# Shaping a minibinder against MoaD

A phenylalanine projects from a strand of MoaD, a molybdopterin synthase subunit from Pseudomonadota, on a surface that also holds valines, prolines, histidines and arginines. This surface is the target for a ranked series of variants of a 63-residue helical minibinder.

Target sequence: MSIRVVVPGQLFSYTDGQSRLVAEGATLGEVLEDLDRRHPGLRFRVIDEHGEIRPHVRFFINHQPALALSRALADGDELLVVGALSGG

Starting binder: PPGLTPEERELFREVLDVMEQVRDSDGYSSPAFIAEAAKEFVKEVTSDPDLREKAFELIDKLA

Backbone model:
């Protein structure tokens, strides 16, 4: 699945200043893993070392809340990452 | 602004940042979605009903 991803400015240091990214995956969790391969360190800013979504982070897929890493995605879906990512 | 506790001020700053980041995302400029996204953020960062109420009022005013 080819997924468009929009990230907040606090993550731009991981993406060479780009707010719009592309990733591949069949679920939210797989997309975040692919994002980390393309942009090392990005996944850890939103997912902790136990594989859980950090408390101040939210995901939306096609304008709807995505609450679990197992949320399925379709080709051409868009993922919005939102959160108060303090420190940067 | 006068009258805000440090906790309220920090939450309001975070809410404004979330709303701006959503508004600046291409295709996400709908006031209803901006408000919904910001309110979901508030519900996750605090369970305090007074803080939630104040933040929701701010969101509805600014969205």
């Amino acid at each position: 699945m080819s997924i468009r991803v929009v990230v907040p400015g606090q993550l731009f240091s991981y993406t060479d200043g780009q707010s719009r990214l592309v990733a591949e995956g069949a679920t939210l969790g797989e997309v975040l893993e692919d994002l980390d391969r393309r942009h090392p360190g990005l996944r850890f800013r939103v997912i902790d070392e136990h594989g859980e979504i950090r408390p101040h982070v939210r995901f939306f897929i096609n304008h709807q809340p995505a609450l679990a890493l197992s949320r399925a995605l379709a080709d051409g879906d868009e993922l919005l990452v939102v959160g108060a990512l303090s420190g940067g | 602004p006068p009258g805000l506790t440090p906790e309220e001020r920090e939450l309001f700053r975070e809410v404004l940042d979330v709303m701006e980041q959503v508004r600046d995302s291409d295709g996400y400029s709908s006031p209803a979605f901006i408000a919904e996204a910001a309110k979901e953020f508030v519900k996750e960062v605090t369970s305090d009903p007074d803080l939630r109420e104040k933040a929701f009022e701010l969101i509805d005013k600014l969205a």

Every structure and every effect on binding described here comes from computation rather than measurement. Each mutant is made from the running best and compared with it, beginning with the starting binder, which has no reliable pose on MoaD. Target residues are labelled as such, and all others belong to the binder.

## 1. D26P

Predicted binding is stronger with D26P. The binder now adopts a defined pose, in which loop residue P26 rests against target R20. Proline restricts the backbone, so it may hold the loop in a shape that suits the target, although removing the aspartate's charge could also matter. This mutant becomes the running best.

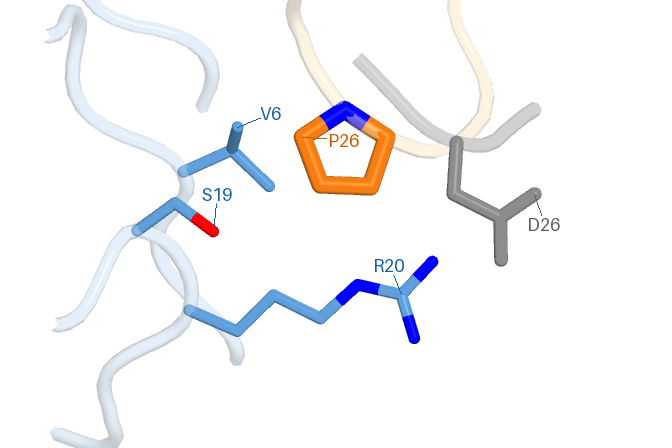
D26P is shown near target V6, S19 and R20, with the old side chain gray, the new one orange and target residues blue. Dashes in these pictures mark polar contacts in a single prediction; the text counts only contacts that most of the models share.

## 2. Q21A+E44D

Together, Q21A+E44D are predicted to diminish binding. In the running best, Q21 on helix 1 lies against target P8 and hydrogen bonds to the backbone of target G83. E44 on helix 2 touches target P55 and forms a salt bridge with target R58. Alanine cannot make that hydrogen bond, and aspartate keeps the charge but has less reach. The mutant cannot be placed reliably, and either mutation could be responsible. Neither is kept.

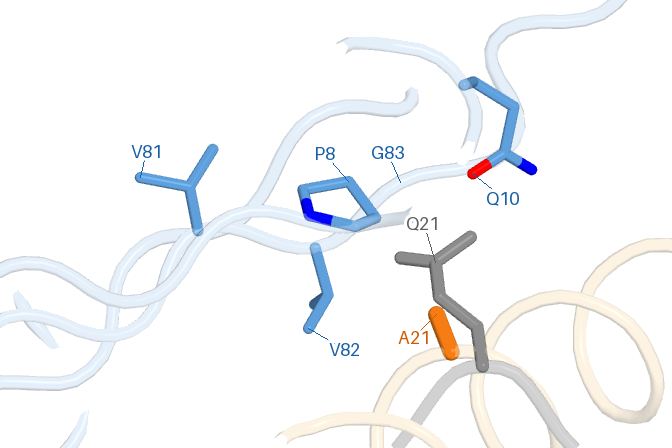
Q21A is shown with target P8, Q10 and G83.

## 3. F33T

F33T makes predicted binding much weaker. From helix 2, the F33 ring nestles among target F60, H63 and L80, whereas the threonine mutant has no dependable pose. A small polar side chain probably cannot cover this broad aromatic and aliphatic patch. Because the mutation stands alone, the loss can be assigned to position 33, and phenylalanine stays.

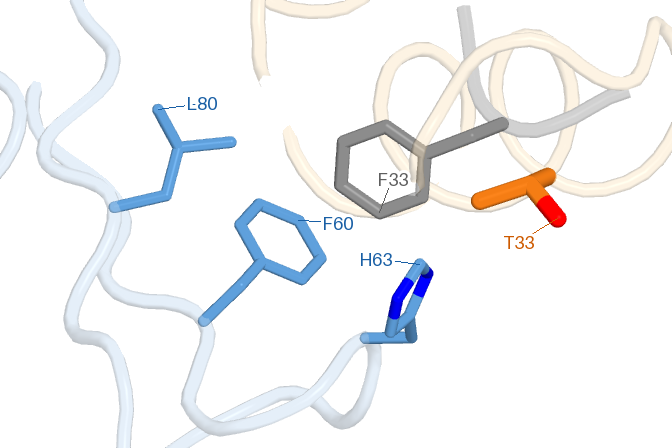
F33T is shown with target F60, H63 and L80.

## 4. S25R+E44A

With S25R+E44A, predicted binding is much stronger. Loop residue S25 only grazes target V6 and L80, while R25 packs against target V6, plausibly through the hydrocarbon part of its side chain. A44 still touches target R58 but gives up the salt bridge and the contact with target P55. Elsewhere, V22 eases away from target V82, and P26 from target R20.

The credit cannot be divided between the mutations, but the salt bridge is evidently dispensable in this combination. Both are carried forward.

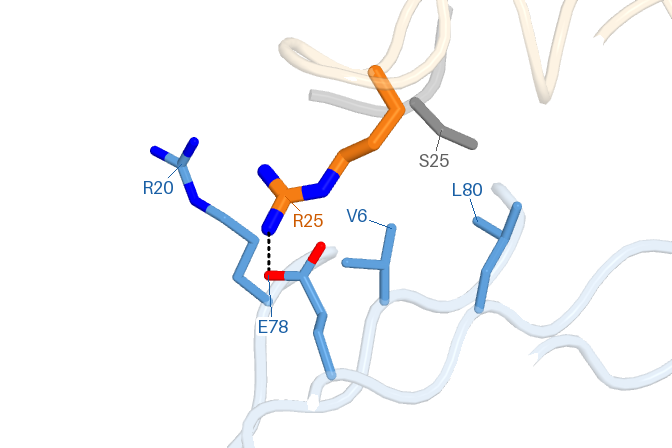
S25R is shown with target V6, R20, E78 and L80.

## 5. R25S+A37E

The pair R25S+A37E is predicted to diminish binding sharply. It removes the arginine lying on target V6 and puts a carboxylate on helix 2 where A37 meets target F60. No trustworthy pose remains. Burying a charge against an aromatic face is generally costly, but the return to serine may contribute too. The running best is unchanged.

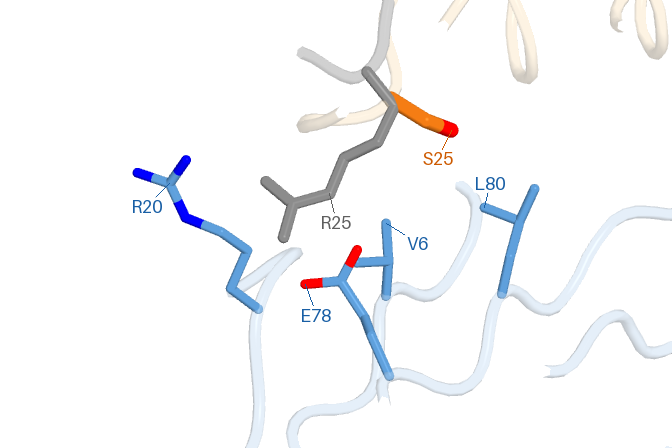
R25S, laid onto the earlier design's pose, is shown with target V6, R20, E78 and L80.

## 6. Q21A+V22K

Predicted binding is far weaker for Q21A+V22K. In the running best, Q21 touches target P8 and V82 while bonding to the backbone of target G83, and its neighbor V22 brushes target L80 and V82. The mutant has no settled position on MoaD and is dropped. Losing the amide and bringing a charged lysine toward nonpolar side chains are both plausible causes.

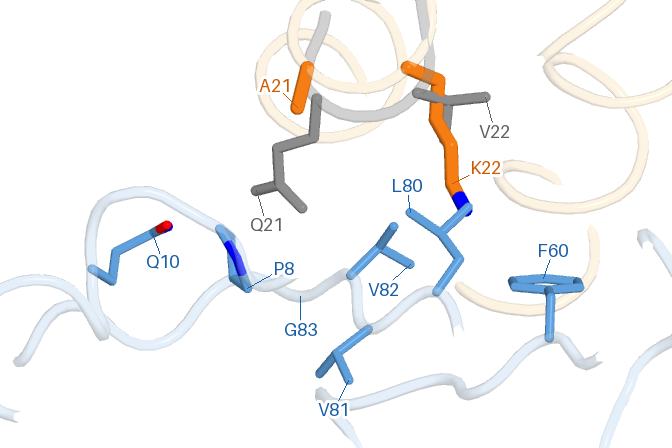
Q21A+V22K, laid onto the earlier design's pose, is shown with target P8, L80, V82 and G83.

## 7. V18M+F33H

V18M+F33H greatly weakens predicted binding. V18 on helix 1 normally sits against target V82 and G83, and F33 against target F60, H63 and L80, but the mutant yields no reliable complex. Histidine keeps a ring yet is smaller and more polar than phenylalanine. The result agrees with F33T in suggesting a need for nonpolar bulk, though the longer methionine may also fit poorly. Both are discarded.

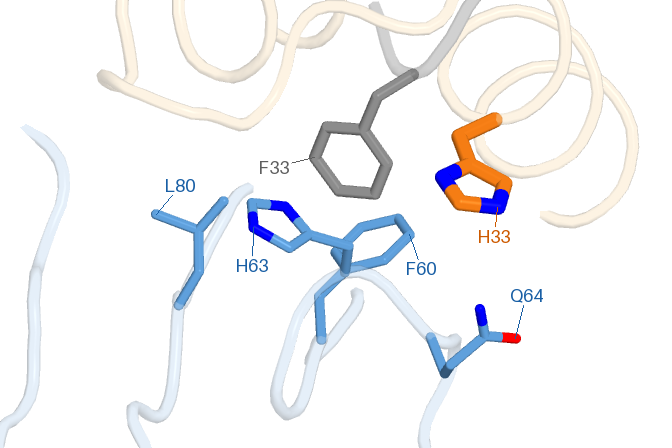
F33H is shown with target F60, H63, Q64 and L80.

## 8. E14L+E36N

For E14L+E36N, predicted binding is weaker. On helix 1, leucine touches target A84 just as E14 does. On helix 2, E36 skims target H63 and P65, and N36 makes similarly faint contact with target F60 and P65. The clearer changes lie elsewhere: V22 gains packing on target V82, but D17 loses its hydrogen bond to target Q10 and V18 leaves target G83. These contacts do not single out a cause, and the running best stands.

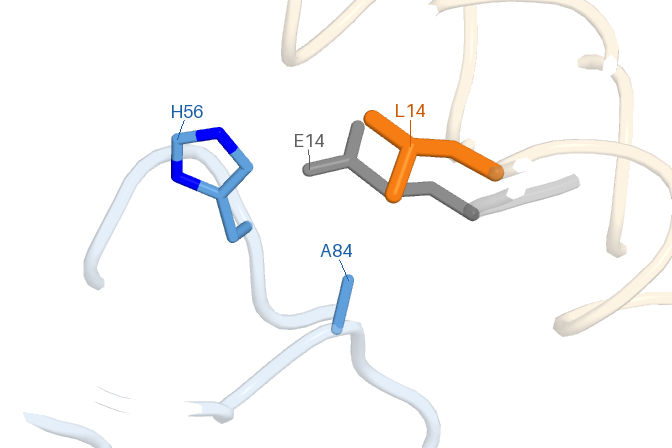
E14L is shown with target H56 and A84.

## 9. R25W

The mutation R25W is predicted to diminish binding. Tryptophan retains arginine's contact with target V6 and also reaches target S19 and L80, so the contacts do not explain the loss. The rigid, bulky ring may be awkward for this loop to accommodate. Touching more of the target does not guarantee a better fit, and R25 remains in the running best.

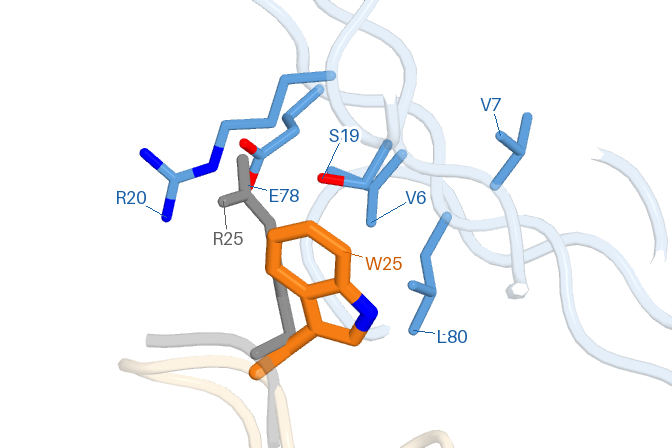
R25W is shown with target V6, S19 and L80.

## 10. E40N+F41Y

Much weaker binding is predicted for E40N+F41Y. Before mutation, these helix 2 residues cover separate patches, E40 on target F60 and P65, and F41 on target H56 and A84. Afterward, the binder shifts. N40 hydrogen bonds to the backbone of target H63 and touches target Q64 and P65, while Y41 lies on target R58 and F60.

The movement extends across the interface. V18 trades target V82 for target R58, Q21 gains packing on target G83, and R25 reaches target P8. Meanwhile, E14 loses target A84 and D17 loses its bond to target Q10. The new contacts apparently fail to compensate for the old arrangement, and neither mutation is kept.

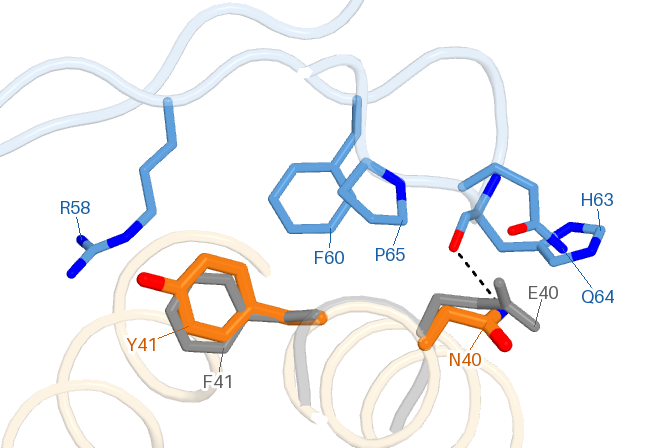
E40N+F41Y is shown with target R58, F60, H63, Q64 and P65, with the old binder laid onto the new pose.

## 11. Q21L+Y28R

Q21L+Y28R is predicted to diminish binding greatly. Loop residue Y28 lies against target H63, E78 and L80 and hydrogen bonds to that glutamate. Arginine could in principle pair with the glutamate, but it lacks tyrosine's aromatic ring. Leucine, for its part, cannot reproduce the bond from Q21 to the backbone of target G83. With two polar contacts disturbed and no credible pose to inspect, the effects cannot be separated. The mutant is set aside.

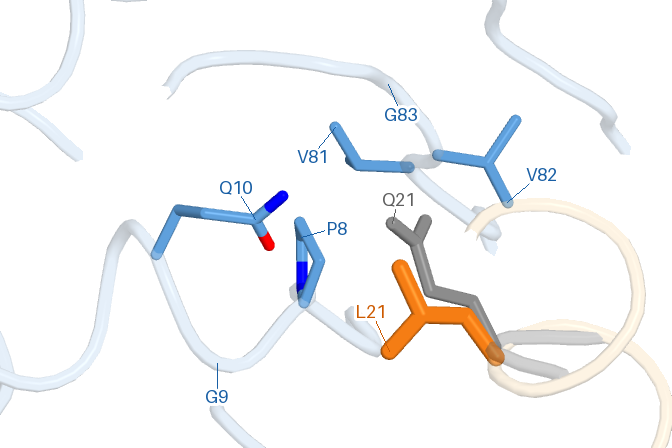
Q21L, laid onto the earlier design's pose, is shown with target P8, V82 and G83.

## 12. E14Y+Q21S

Predicted binding falls steeply with E14Y+Q21S. Y14 preserves the contact with target A84, but S21 scarcely reaches target P8 and loses both target V82 and the bond to target G83. D17 also loses its bond to target Q10, and V18 its contact with target G83. Serine can form hydrogen bonds but seems too short to stand in for glutamine here, although a cost from tyrosine is not excluded. Neither mutation goes forward.

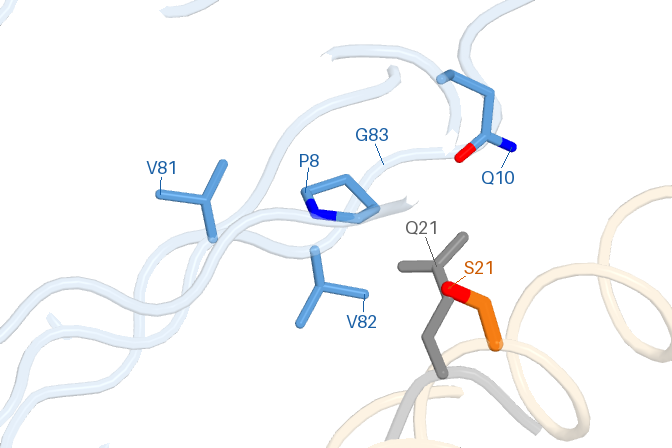
Q21S is shown with target P8, Q10, V82 and G83.

## 13. A37L+E40P

A37L+E40P gives far weaker predicted binding. Both original residues face target F60, with E40 also touching target P65, and the mutant has no well-defined pose. Leucine may crowd a space suited to alanine's methyl group. Proline lacks a backbone amide hydrogen and may distort helix 2, a different setting from the loop that accepts P26. The running best is retained.

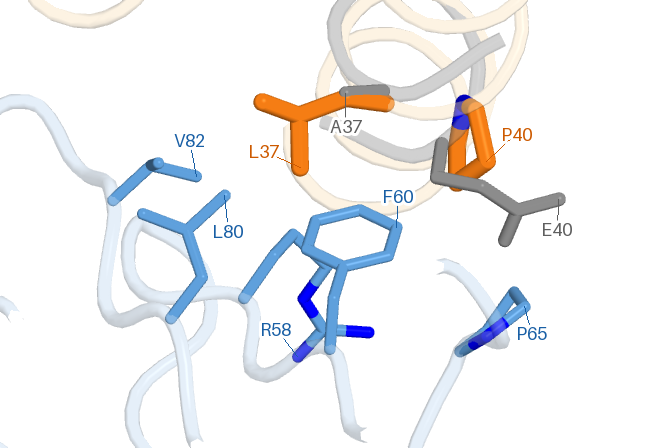
A37L+E40P, laid onto the earlier design's pose, is shown with target R58, F60 and P65.

## 14. K39E

The charge reversal K39E is predicted to diminish binding severely. K39 on helix 2 makes no consistent contact with MoaD, yet the mutant can no longer be positioned with confidence. Interface contacts offer no explanation. One possibility is that another negative charge near E36 and E40 destabilizes the helix. Lysine stays.

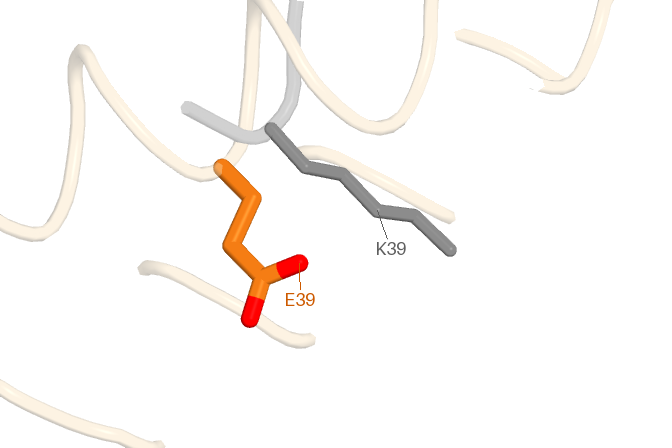
K39E is laid onto the earlier design's pose, with no target residue close enough to be drawn.

## 15. Q21V+E36Q

With Q21V+E36Q, predicted binding is much weaker. V21 still meets target P8 but loses target V82 and the hydrogen bond to target G83, and D17 no longer bonds to target Q10. Q36 remains peripheral, adding a light touch on target F60 to those on target H63 and P65. Position 21 shows the larger change in contacts and is the likelier cause, though it is not isolated. Both mutations are dropped.

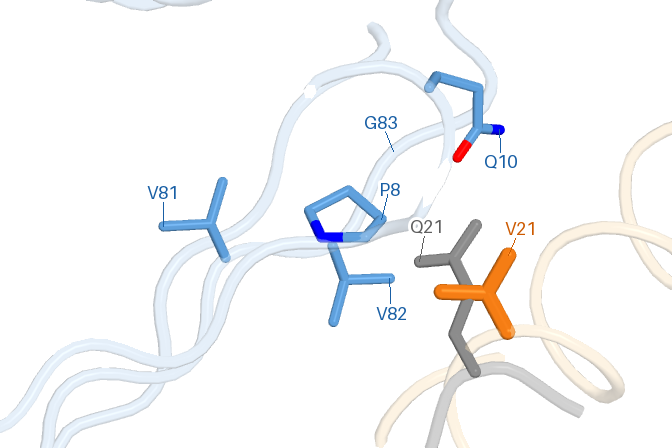
Q21V is shown with target P8, Q10, V82 and G83.

## 16. E36L

E36L is predicted to boost binding. Where glutamate only skims target H63 and P65, leucine settles onto target P65. The nonpolar proline ring probably suits a hydrocarbon partner better than the acid or the amides tried here. V22 also regains target V82.

The gain comes even though D17 loses its bond to target Q10, V18 leaves target G83 and Q21 leaves target V82. The missing D17 bond is therefore unlikely, by itself, to explain the earlier losses. This mutant becomes the running best.

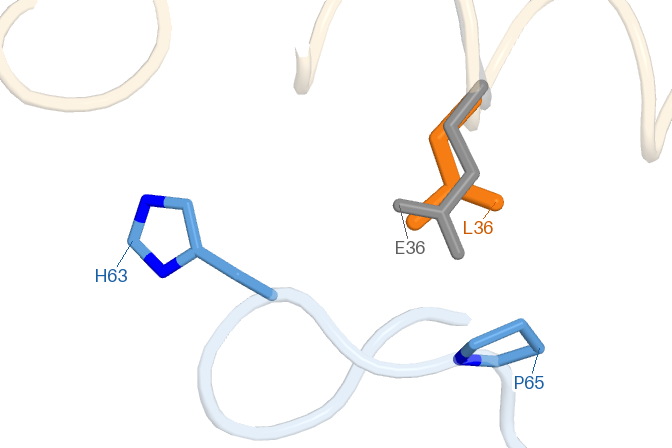
E36L is shown with target H63 and P65.

## 17. R25I+E40S

Stronger binding is predicted for R25I+E40S. Isoleucine maintains the contact with target V6, suggesting that position 25 needs a nonpolar surface of suitable shape more than a positive charge. E40, which in the running best touches target R58, F60 and P65, gives way to a serine touching only target F60. Removing a charge beside that ring may help, and Q21 also recovers target V82. Neither mutation can be credited alone, and both are carried forward.

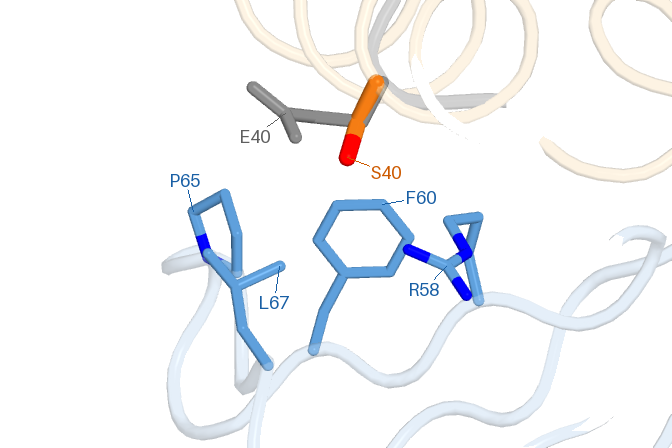
E40S is shown with target R58, F60, P65 and L67.

## 18. V18I

V18I leaves predicted binding essentially unchanged. Isoleucine keeps valine's contact with target V82 and extends to target G83. The site appears to tolerate an extra carbon without rewarding it, so the running best keeps valine.

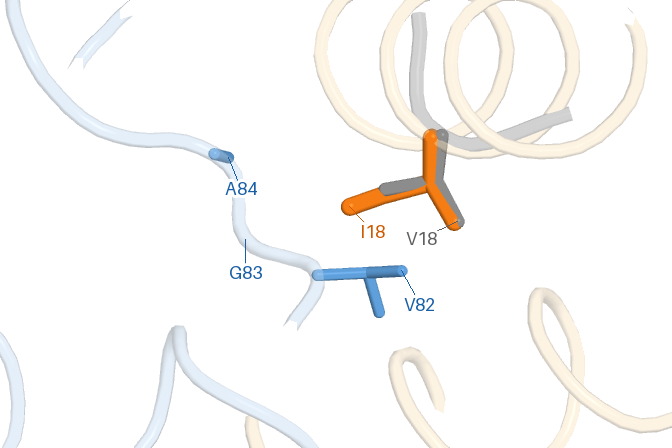
V18I is shown with target V82, G83 and A84.

## The final design and what MoaD asks of a binder

The overall best is mutant 17, whose predicted binding is much stronger than that of the starting binder and whose interface is modelled with confidence. Relative to the start, it carries S25I+D26P+E36L+E40S+E44A.

Final binder: PPGLTPEERELFREVLDVMEQVRDIPGYSSPAFIALAAKSFVKAVTSDPDLREKAFELIDKLA

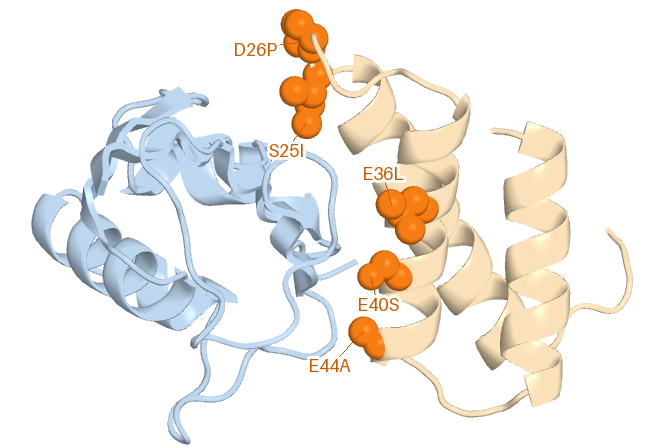
The final complex is shown with the target pale blue, the binder pale orange and side chains that differ from the start as orange spheres.

The predictions favor a largely nonpolar cover for target F60 and its neighbors, supplied by helix 2. F33 provides a large aromatic ring, A37 and S40 provide small uncharged side chains against target F60, and L36 covers target P65. Single mutations support the choices at 33 and 36, while those at 37 and 40 rest on pairs. Farther along, F41 and V45 meet target H56, and alanine suffices at 44 beside target R58.

On helix 1, the predictions favor glutamine at 21, with the reach to bond to the backbone of target G83. Every mutant that replaces it fares worse, although each carries another mutation. Valine or isoleucine at 18 and valine at 22 cover target V82, while E14 touches target A84 and bonds to target H56.

In the loop, the favored arrangement has isoleucine at 25 against target V6, followed by proline. The backbones of P26 and G27 hydrogen bond to target R20 and H63, respectively, and Y28 combines ring packing with a bond to target E78.

The predictions argue directly against threonine at 33, tryptophan at 25 and glutamate at 39. With less certainty, the paired mutations also warn against a charge at 22, bulk or charge at 37, proline within helix 2, and replacement of Q21, Y28 or F41.